Q: The target is an AsnC family transcriptional regulator from Rhizobium.

Target sequence: MKPIFVQLQCAPGRTYEVADAIYQTELVSELYSTSGEYDLLLKVYIKDEQDIGIFINDNIAKIPGIVRSLTTLTFQAF

Starting nanobody, numbered sequentially along the chain: DVQLVESGGGLVQPGGSLRLSCAASGDTSRIRNTGWYRQAPGKQRELVATITIDGTTLYADSVKGRFTISRDNAKNTVYLQMNSLRPEDTAVYYCNALPLGPDGRFKKYWGQGTLVTVSS

This is the structural model for those sequences.
Amino acid sequence: MKPIFVQLQCAPGRTYEVADAIYQTELVSELYSTSGEYDLLLKVYIKDEQDIGIFINDNIAKIPGIVRSLTTLTFQAF
Amino acid sequence: DVQLVESGGGLVQPGGSLRLSCAASGDTSRIRNTGWYRQAPGKQRELVATITIDGTTLYADSVKGRFTISRDNAKNTVYLQMNSLRPEDTAVYYCNALPLGPDGRFKKYWGQGTLVTVSS
């Protein structure tokens, strides 16, 4: 398994609603409130063979209140 | 840490009402969401209702118009008023809370559950 990081920008006033929905998936290992352009940072462990686009689309992108997302892939930890 | 204690479950006839309470203790000032979930035998746990610190509520379609979630901030308690109960509402009802830690990390806490049985 390797980690990916997903940043979510949420509609005004909906950040906590989105955070709870993310936790309901039971797929996120860490969830943070962040400053700047994005409101939430997710750390998610993905199996090496998992299609990341399908994973995001099925589990994250359908949650109401998300304005946009940015997925950061990882390669090798230093 | 946050501790959650549910109460108010029991046996009720169809069409009846119950009010569940979820009392929070510990580090409650950081809680951003509180919700009610239920799990019927052999089924996955499902969302019933949530309420944010801002007062925004969300309900599962199956309970809209029958259940009302509310919060008393002075008592650190969230309530679920359940009206027009049906046999399919029979489940263990769990409270949860989503505090935001000082490190910026959300953590999710669950109560022990309270059994609601709707049966004639």

A: All structures here are computer models, and all effects on binding are predicted from them rather than measured.

Q: Can the nanobody's Phe106Val variant out-bind the starting template?

A: No, it is predicted to fall short. Phe106 in CDR3 nestles among the target's Tyr16, Ala19, Leu31, Tyr32, Ser33 and Leu40, and its backbone hydrogen-bonds to Leu31 and Tyr23. Valine yields no reliable docking, probably because it is too small to fill this largely hydrophobic pocket.

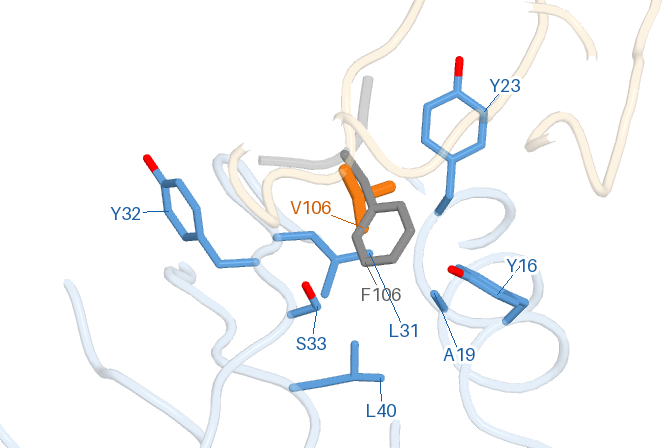
Phe106Val near target Tyr16, Leu31 and Leu40, with the old side chain gray, the new one orange and target residues blue. Each close-up shows one of several predicted models, with close polar atoms joined by dashes; a bond that most other predictions lack is treated as absent in the text.

Q: What is the verdict on Asn33Val: tighter, looser or the same?

A: Much tighter, by prediction, so it becomes the template. Asn33 in CDR1 lies against target Tyr16 and Asp20 and hydrogen-bonds to the Tyr16 backbone. Valine gives up the bond but keeps both neighbors. A compact nonpolar group may be easier to bury against this helix than an amide.

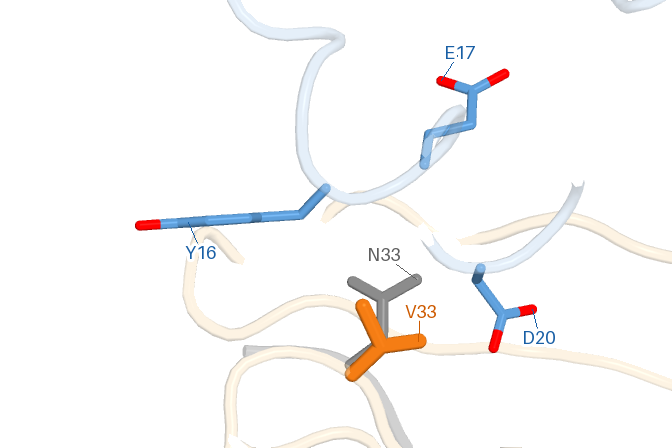
Asn33Val beside target Tyr16, Glu17 and Asp20.

Q: If we introduce Phe106Arg, should the binder improve?

A: No, expect a steep decline. The model again finds no convincing placement. Arginine has the length valine lacks, but would put a charge where the phenyl ring meets target Ala19, Leu31 and Leu40, suggesting that the pocket needs nonpolar bulk.

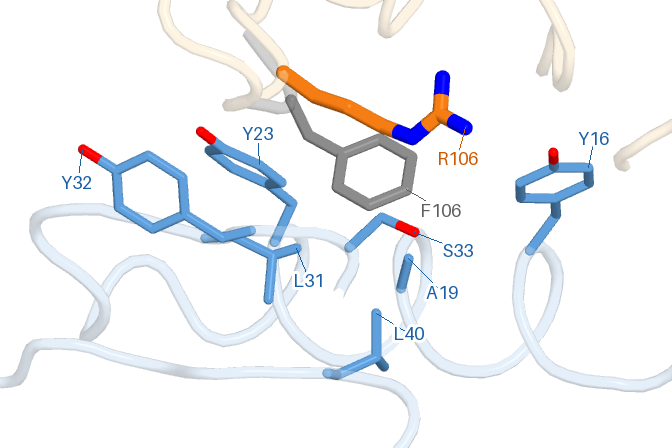
Phe106Arg overlaid on the template's pose, near target Ala19, Leu31 and Leu40.

Q: Is Arg32Tyr a gain, a loss or neutral?

A: A large predicted loss. Arg32 in CDR1 both rests on target Tyr16 and hydrogen-bonds to it, whereas tyrosine leaves the binding mode uncertain. A rigid ring may be unable to reproduce that flexible double contact.

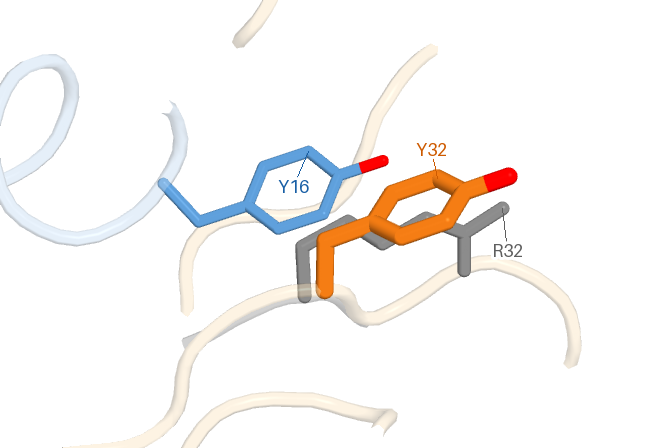
Arg32Tyr beside target Tyr16.

Q: Relative to the template, is Asp103Ile tighter or looser?

A: Far looser in the model, with no dependable pose. Asp103 in CDR3 only grazes target Tyr32, so its contacts don't explain this. It may help shape the loop, whose next residue, Gly104, pairs backbones with target Ser33.

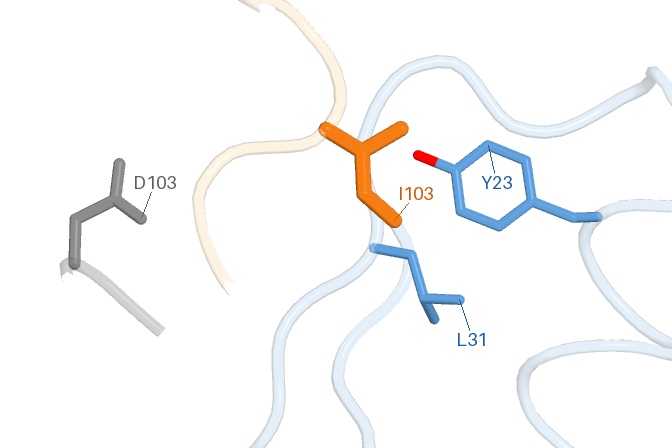
Asp103Ile overlaid on the template's pose, with target Tyr23 and Leu31.

Q: Can Arg105Leu out-bind the template?

A: No, it is predicted to tie, so arginine stays. Arg105 in CDR3 lies across Glu30 and Tyr32 on a target strand and hydrogen-bonds to the Ser29 backbone. Leucine keeps only the packing, suggesting that the bond and charge are dispensable.

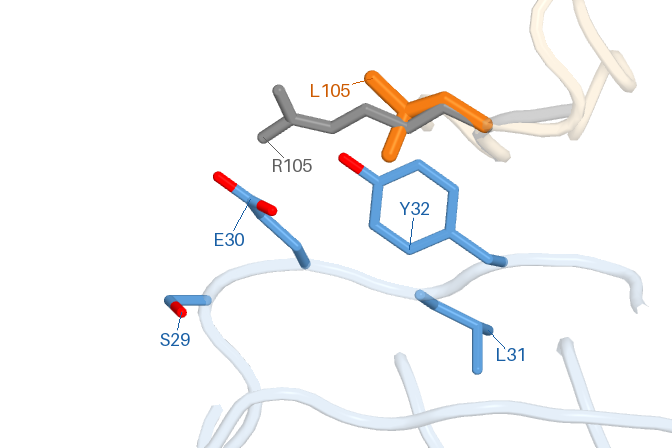
Arg105Leu along target Ser29, Glu30, Leu31 and Tyr32.

Q: And the verdict on Arg30Ser?

A: The same predicted binding, and the template stands. Neither residue at this CDR1 position holds a lasting contact with the target. Elsewhere, a salt bridge from framework Arg45 to target Glu26 disappears without apparent cost.

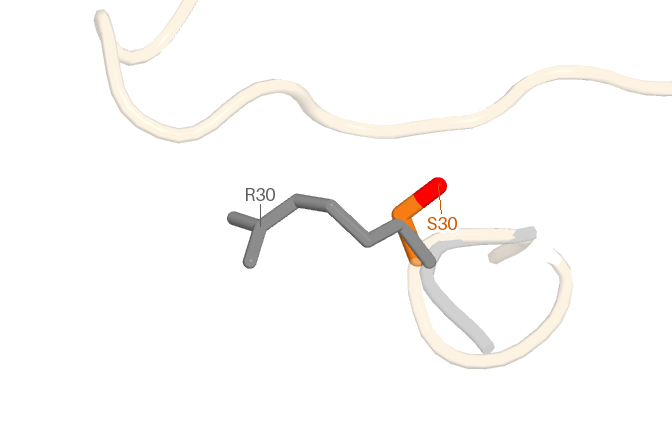
Arg30Ser, with no target residue close enough to draw.

Q: Should we expect Leu100Asp to help?

A: No, expect a sharp decline. Leu100 in CDR3 sits against target Ser33, and with aspartate the complex cannot be placed with confidence. Partly burying a charge in place of a snug hydrocarbon is plausibly costly.

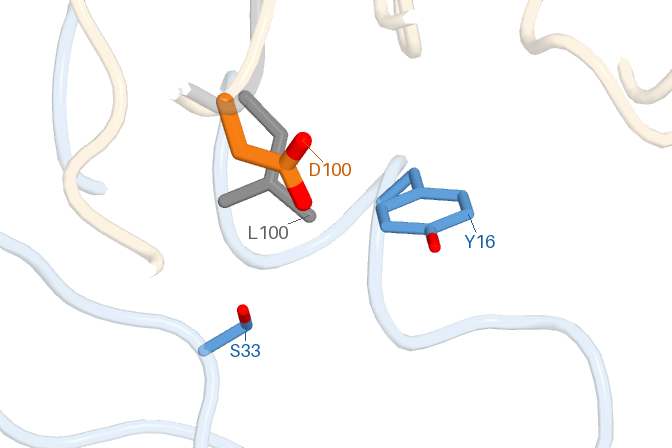
Leu100Asp near target Tyr16 and Ser33.

Q: How would you label Asp103Pro?

A: A large computed loss, again without a trustworthy pose. Losing a glancing contact with target Tyr32 hardly accounts for it. Like isoleucine, proline restricts the backbone and removes a polar group that may stabilize the CDR3 turn.

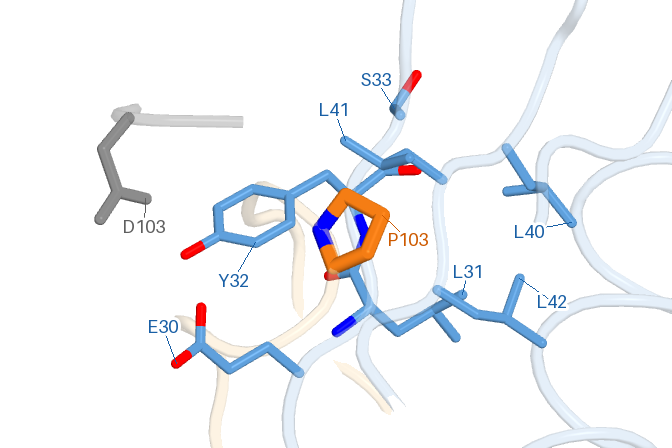
Asp103Pro overlaid on the template's pose, with target Glu30 to Ser33 and Leu40 to Leu42.

Q: Is Asp54Ile tighter or looser than the template?

A: Neither; predicted affinity matches, so it is not kept. Asp54 in CDR2 just brushes target Tyr16, while isoleucine settles against Gly13 in a target loop. That small contact seems to add little.

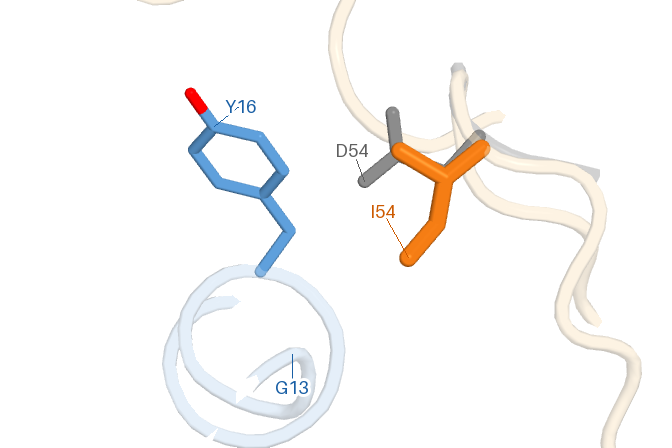
Asp54Ile near target Gly13 and Tyr16.

Q: Can Lys107Arg beat the template?

A: Yes, it is predicted to, and it carries forward. Both residues at this CDR3 position only skim target Tyr23, and the binder's Arg45 loses its salt bridge to target Glu26. The contacts leave the gain unexplained.

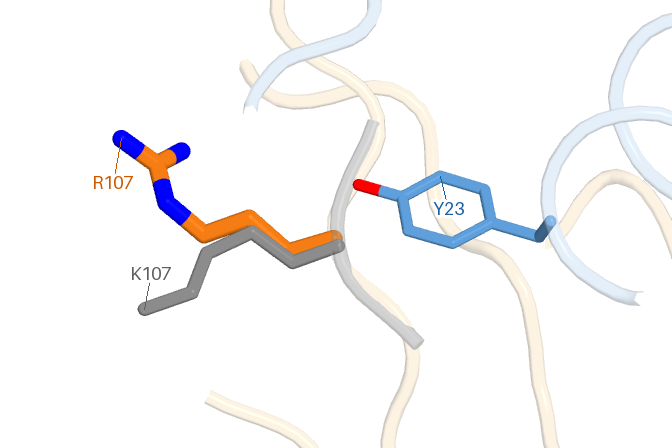
Lys107Arg beside target Tyr23.

Q: Tighter, looser or the same for Val33Trp?

A: Looser, the model says. Tryptophan still meets target Tyr16 and Asp20, and the binder's Tyr37 and Asn96 gain contacts with Asp20. But Arg32 loses its hydrogen bond to target Tyr16, Ile53 leaves that same residue, and Leu47 leaves target Gln24. The large ring seems to dislodge its neighbors.

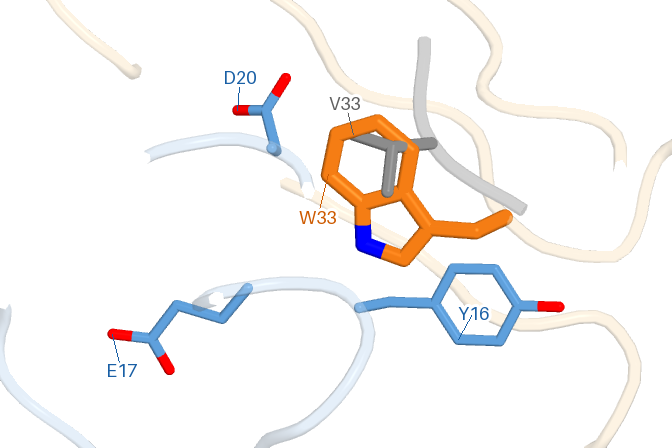
Val33Trp beside target Tyr16, Glu17 and Asp20.

Q: Would Arg105Tyr improve the binder?

A: No, expect a large decline. Tyrosine keeps the packing on target Glu30 and Tyr32 and drops the bond to Ser29. Leucine does the same without penalty, so the bond is an unlikely cause; the stiff ring may fit poorly.

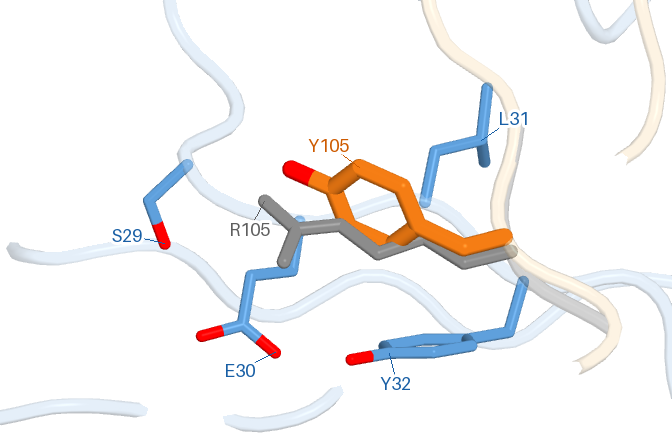
Arg105Tyr along target Ser29, Glu30, Leu31 and Tyr32.

Q: Gain, loss or neutral for Lys108Gly?

A: A predicted gain, and the new template. Lys108 in CDR3 forms a salt bridge with target Asp20 and leans on Tyr23. Glycine surrenders both, but its backbone hydrogen-bonds to Tyr23 as Phe106's backbone lets go. The binder's Arg45 regains target Glu26, and Asn96 bonds to target Gln24 while Leu47 parts from it. Removing the side chain may let the binder settle more comfortably.

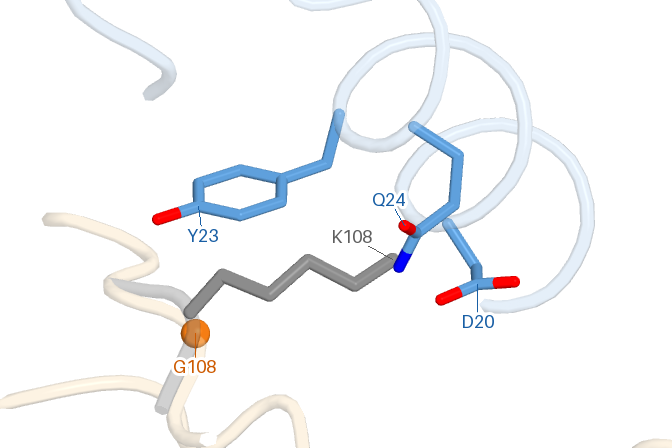
Lys108Gly near target Asp20, Tyr23 and Gln24.

Q: Against that template, is Leu100Phe tighter or looser?

A: Much looser, as modelled. Phenylalanine keeps target Ser33 and adds Tyr16, while the binder's Trp110 reaches target Gln24, so extra contacts are no guarantee. Since aspartate also fares badly, the site seems to need leucine's shape as well as its nonpolar character.

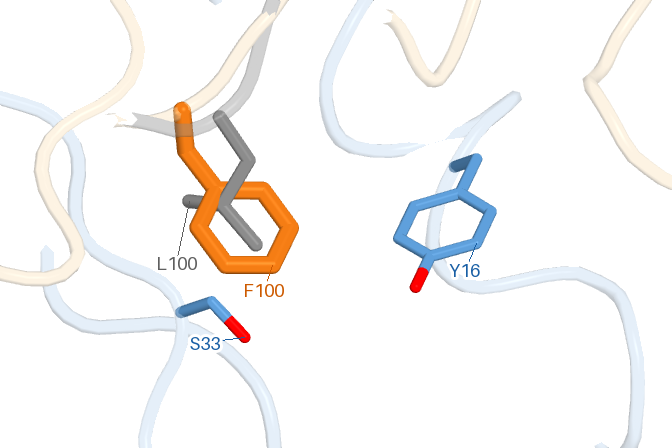
Leu100Phe near target Tyr16 and Ser33.

Q: Can Val33Ala+Asp103Lys out-bind the template?

A: No, it is predicted to fall far short. Alanine keeps target Asp20 but no longer reaches Tyr16, and lysine, like aspartate, scarcely meets target Tyr32. Hydrogen bonds vanish from the binder's Tyr37, Asn96 and Gly108 to target Asp20, Gln24 and Tyr23, respectively. Either mutation, or both, could be responsible.

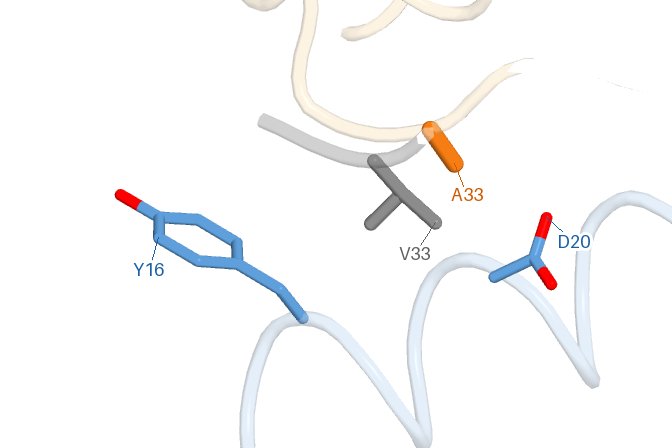
Val33Ala near target Tyr16 and Asp20.

Q: What is the verdict on Leu58Ile+Pro99Asn?

A: Tighter by prediction, and both are kept. In CDR2, Leu58 has no stable target contact, whereas isoleucine rests against Glu17 on the target helix. Position 99 in CDR3 makes no consistent contact before or after. The new packing may help, but so might a freer loop, and the two cannot be separated.

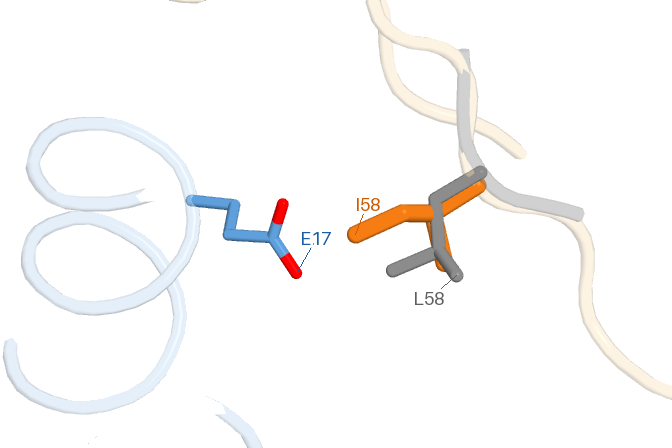
Leu58Ile beside target Glu17.

Q: Which design is best overall?

A: The one carrying Asn33Val+Leu58Ile+Pro99Asn+Lys107Arg+Lys108Gly. It has a confidently modelled interface and is predicted to bind far better than the start.

Final sequence: DVQLVESGGGLVQPGGSLRLSCAASGDTSRIRVTGWYRQAPGKQRELVATITIDGTTIYADSVKGRFTISRDNAKNTVYLQMNSLRPEDTAVYYCNALNLGPDGRFRGYWGQGTLVTVSS

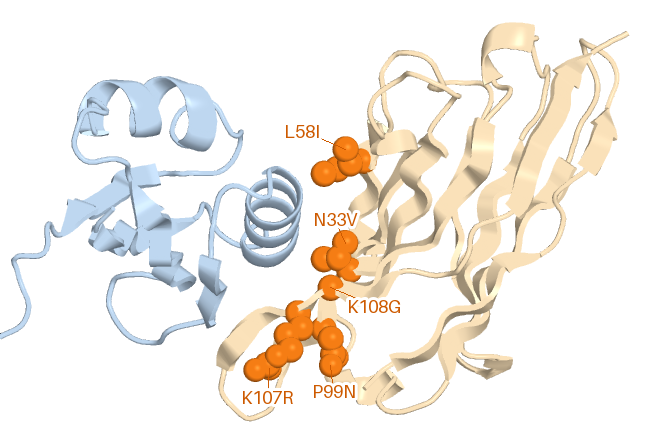
The final complex, with the target pale blue, the binder pale orange and the changed side chains as orange spheres.

Q: What does this target want from a binder?

A: The predictions favor a CDR3 that pairs with the target's strand, Gly104 to Ser33 and Phe106 to Leu31, while the Phe106 ring fills the pocket between strand and helix. They also favor leucine at binder position 100, aspartate at 103, arginine or leucine at 105, arginine at 107 and glycine at 108.

Along the target's helix, they favor Arg32 and a compact, nonpolar Val33 against its Tyr16. The binder's Ile53, Ile58 and Leu98 add packing, while Tyr37, Asn96 and Arg45 supply polar links to target Asp20, Gln24 and Glu26, though none of these six is tested alone.

The predictions argue against shrinking or charging binder position 106, charging 100, replacing Asp103, or putting aromatic rings at 32, 33, 100 or 105. Here, a close fit appears to matter more than keeping every hydrogen bond or salt bridge.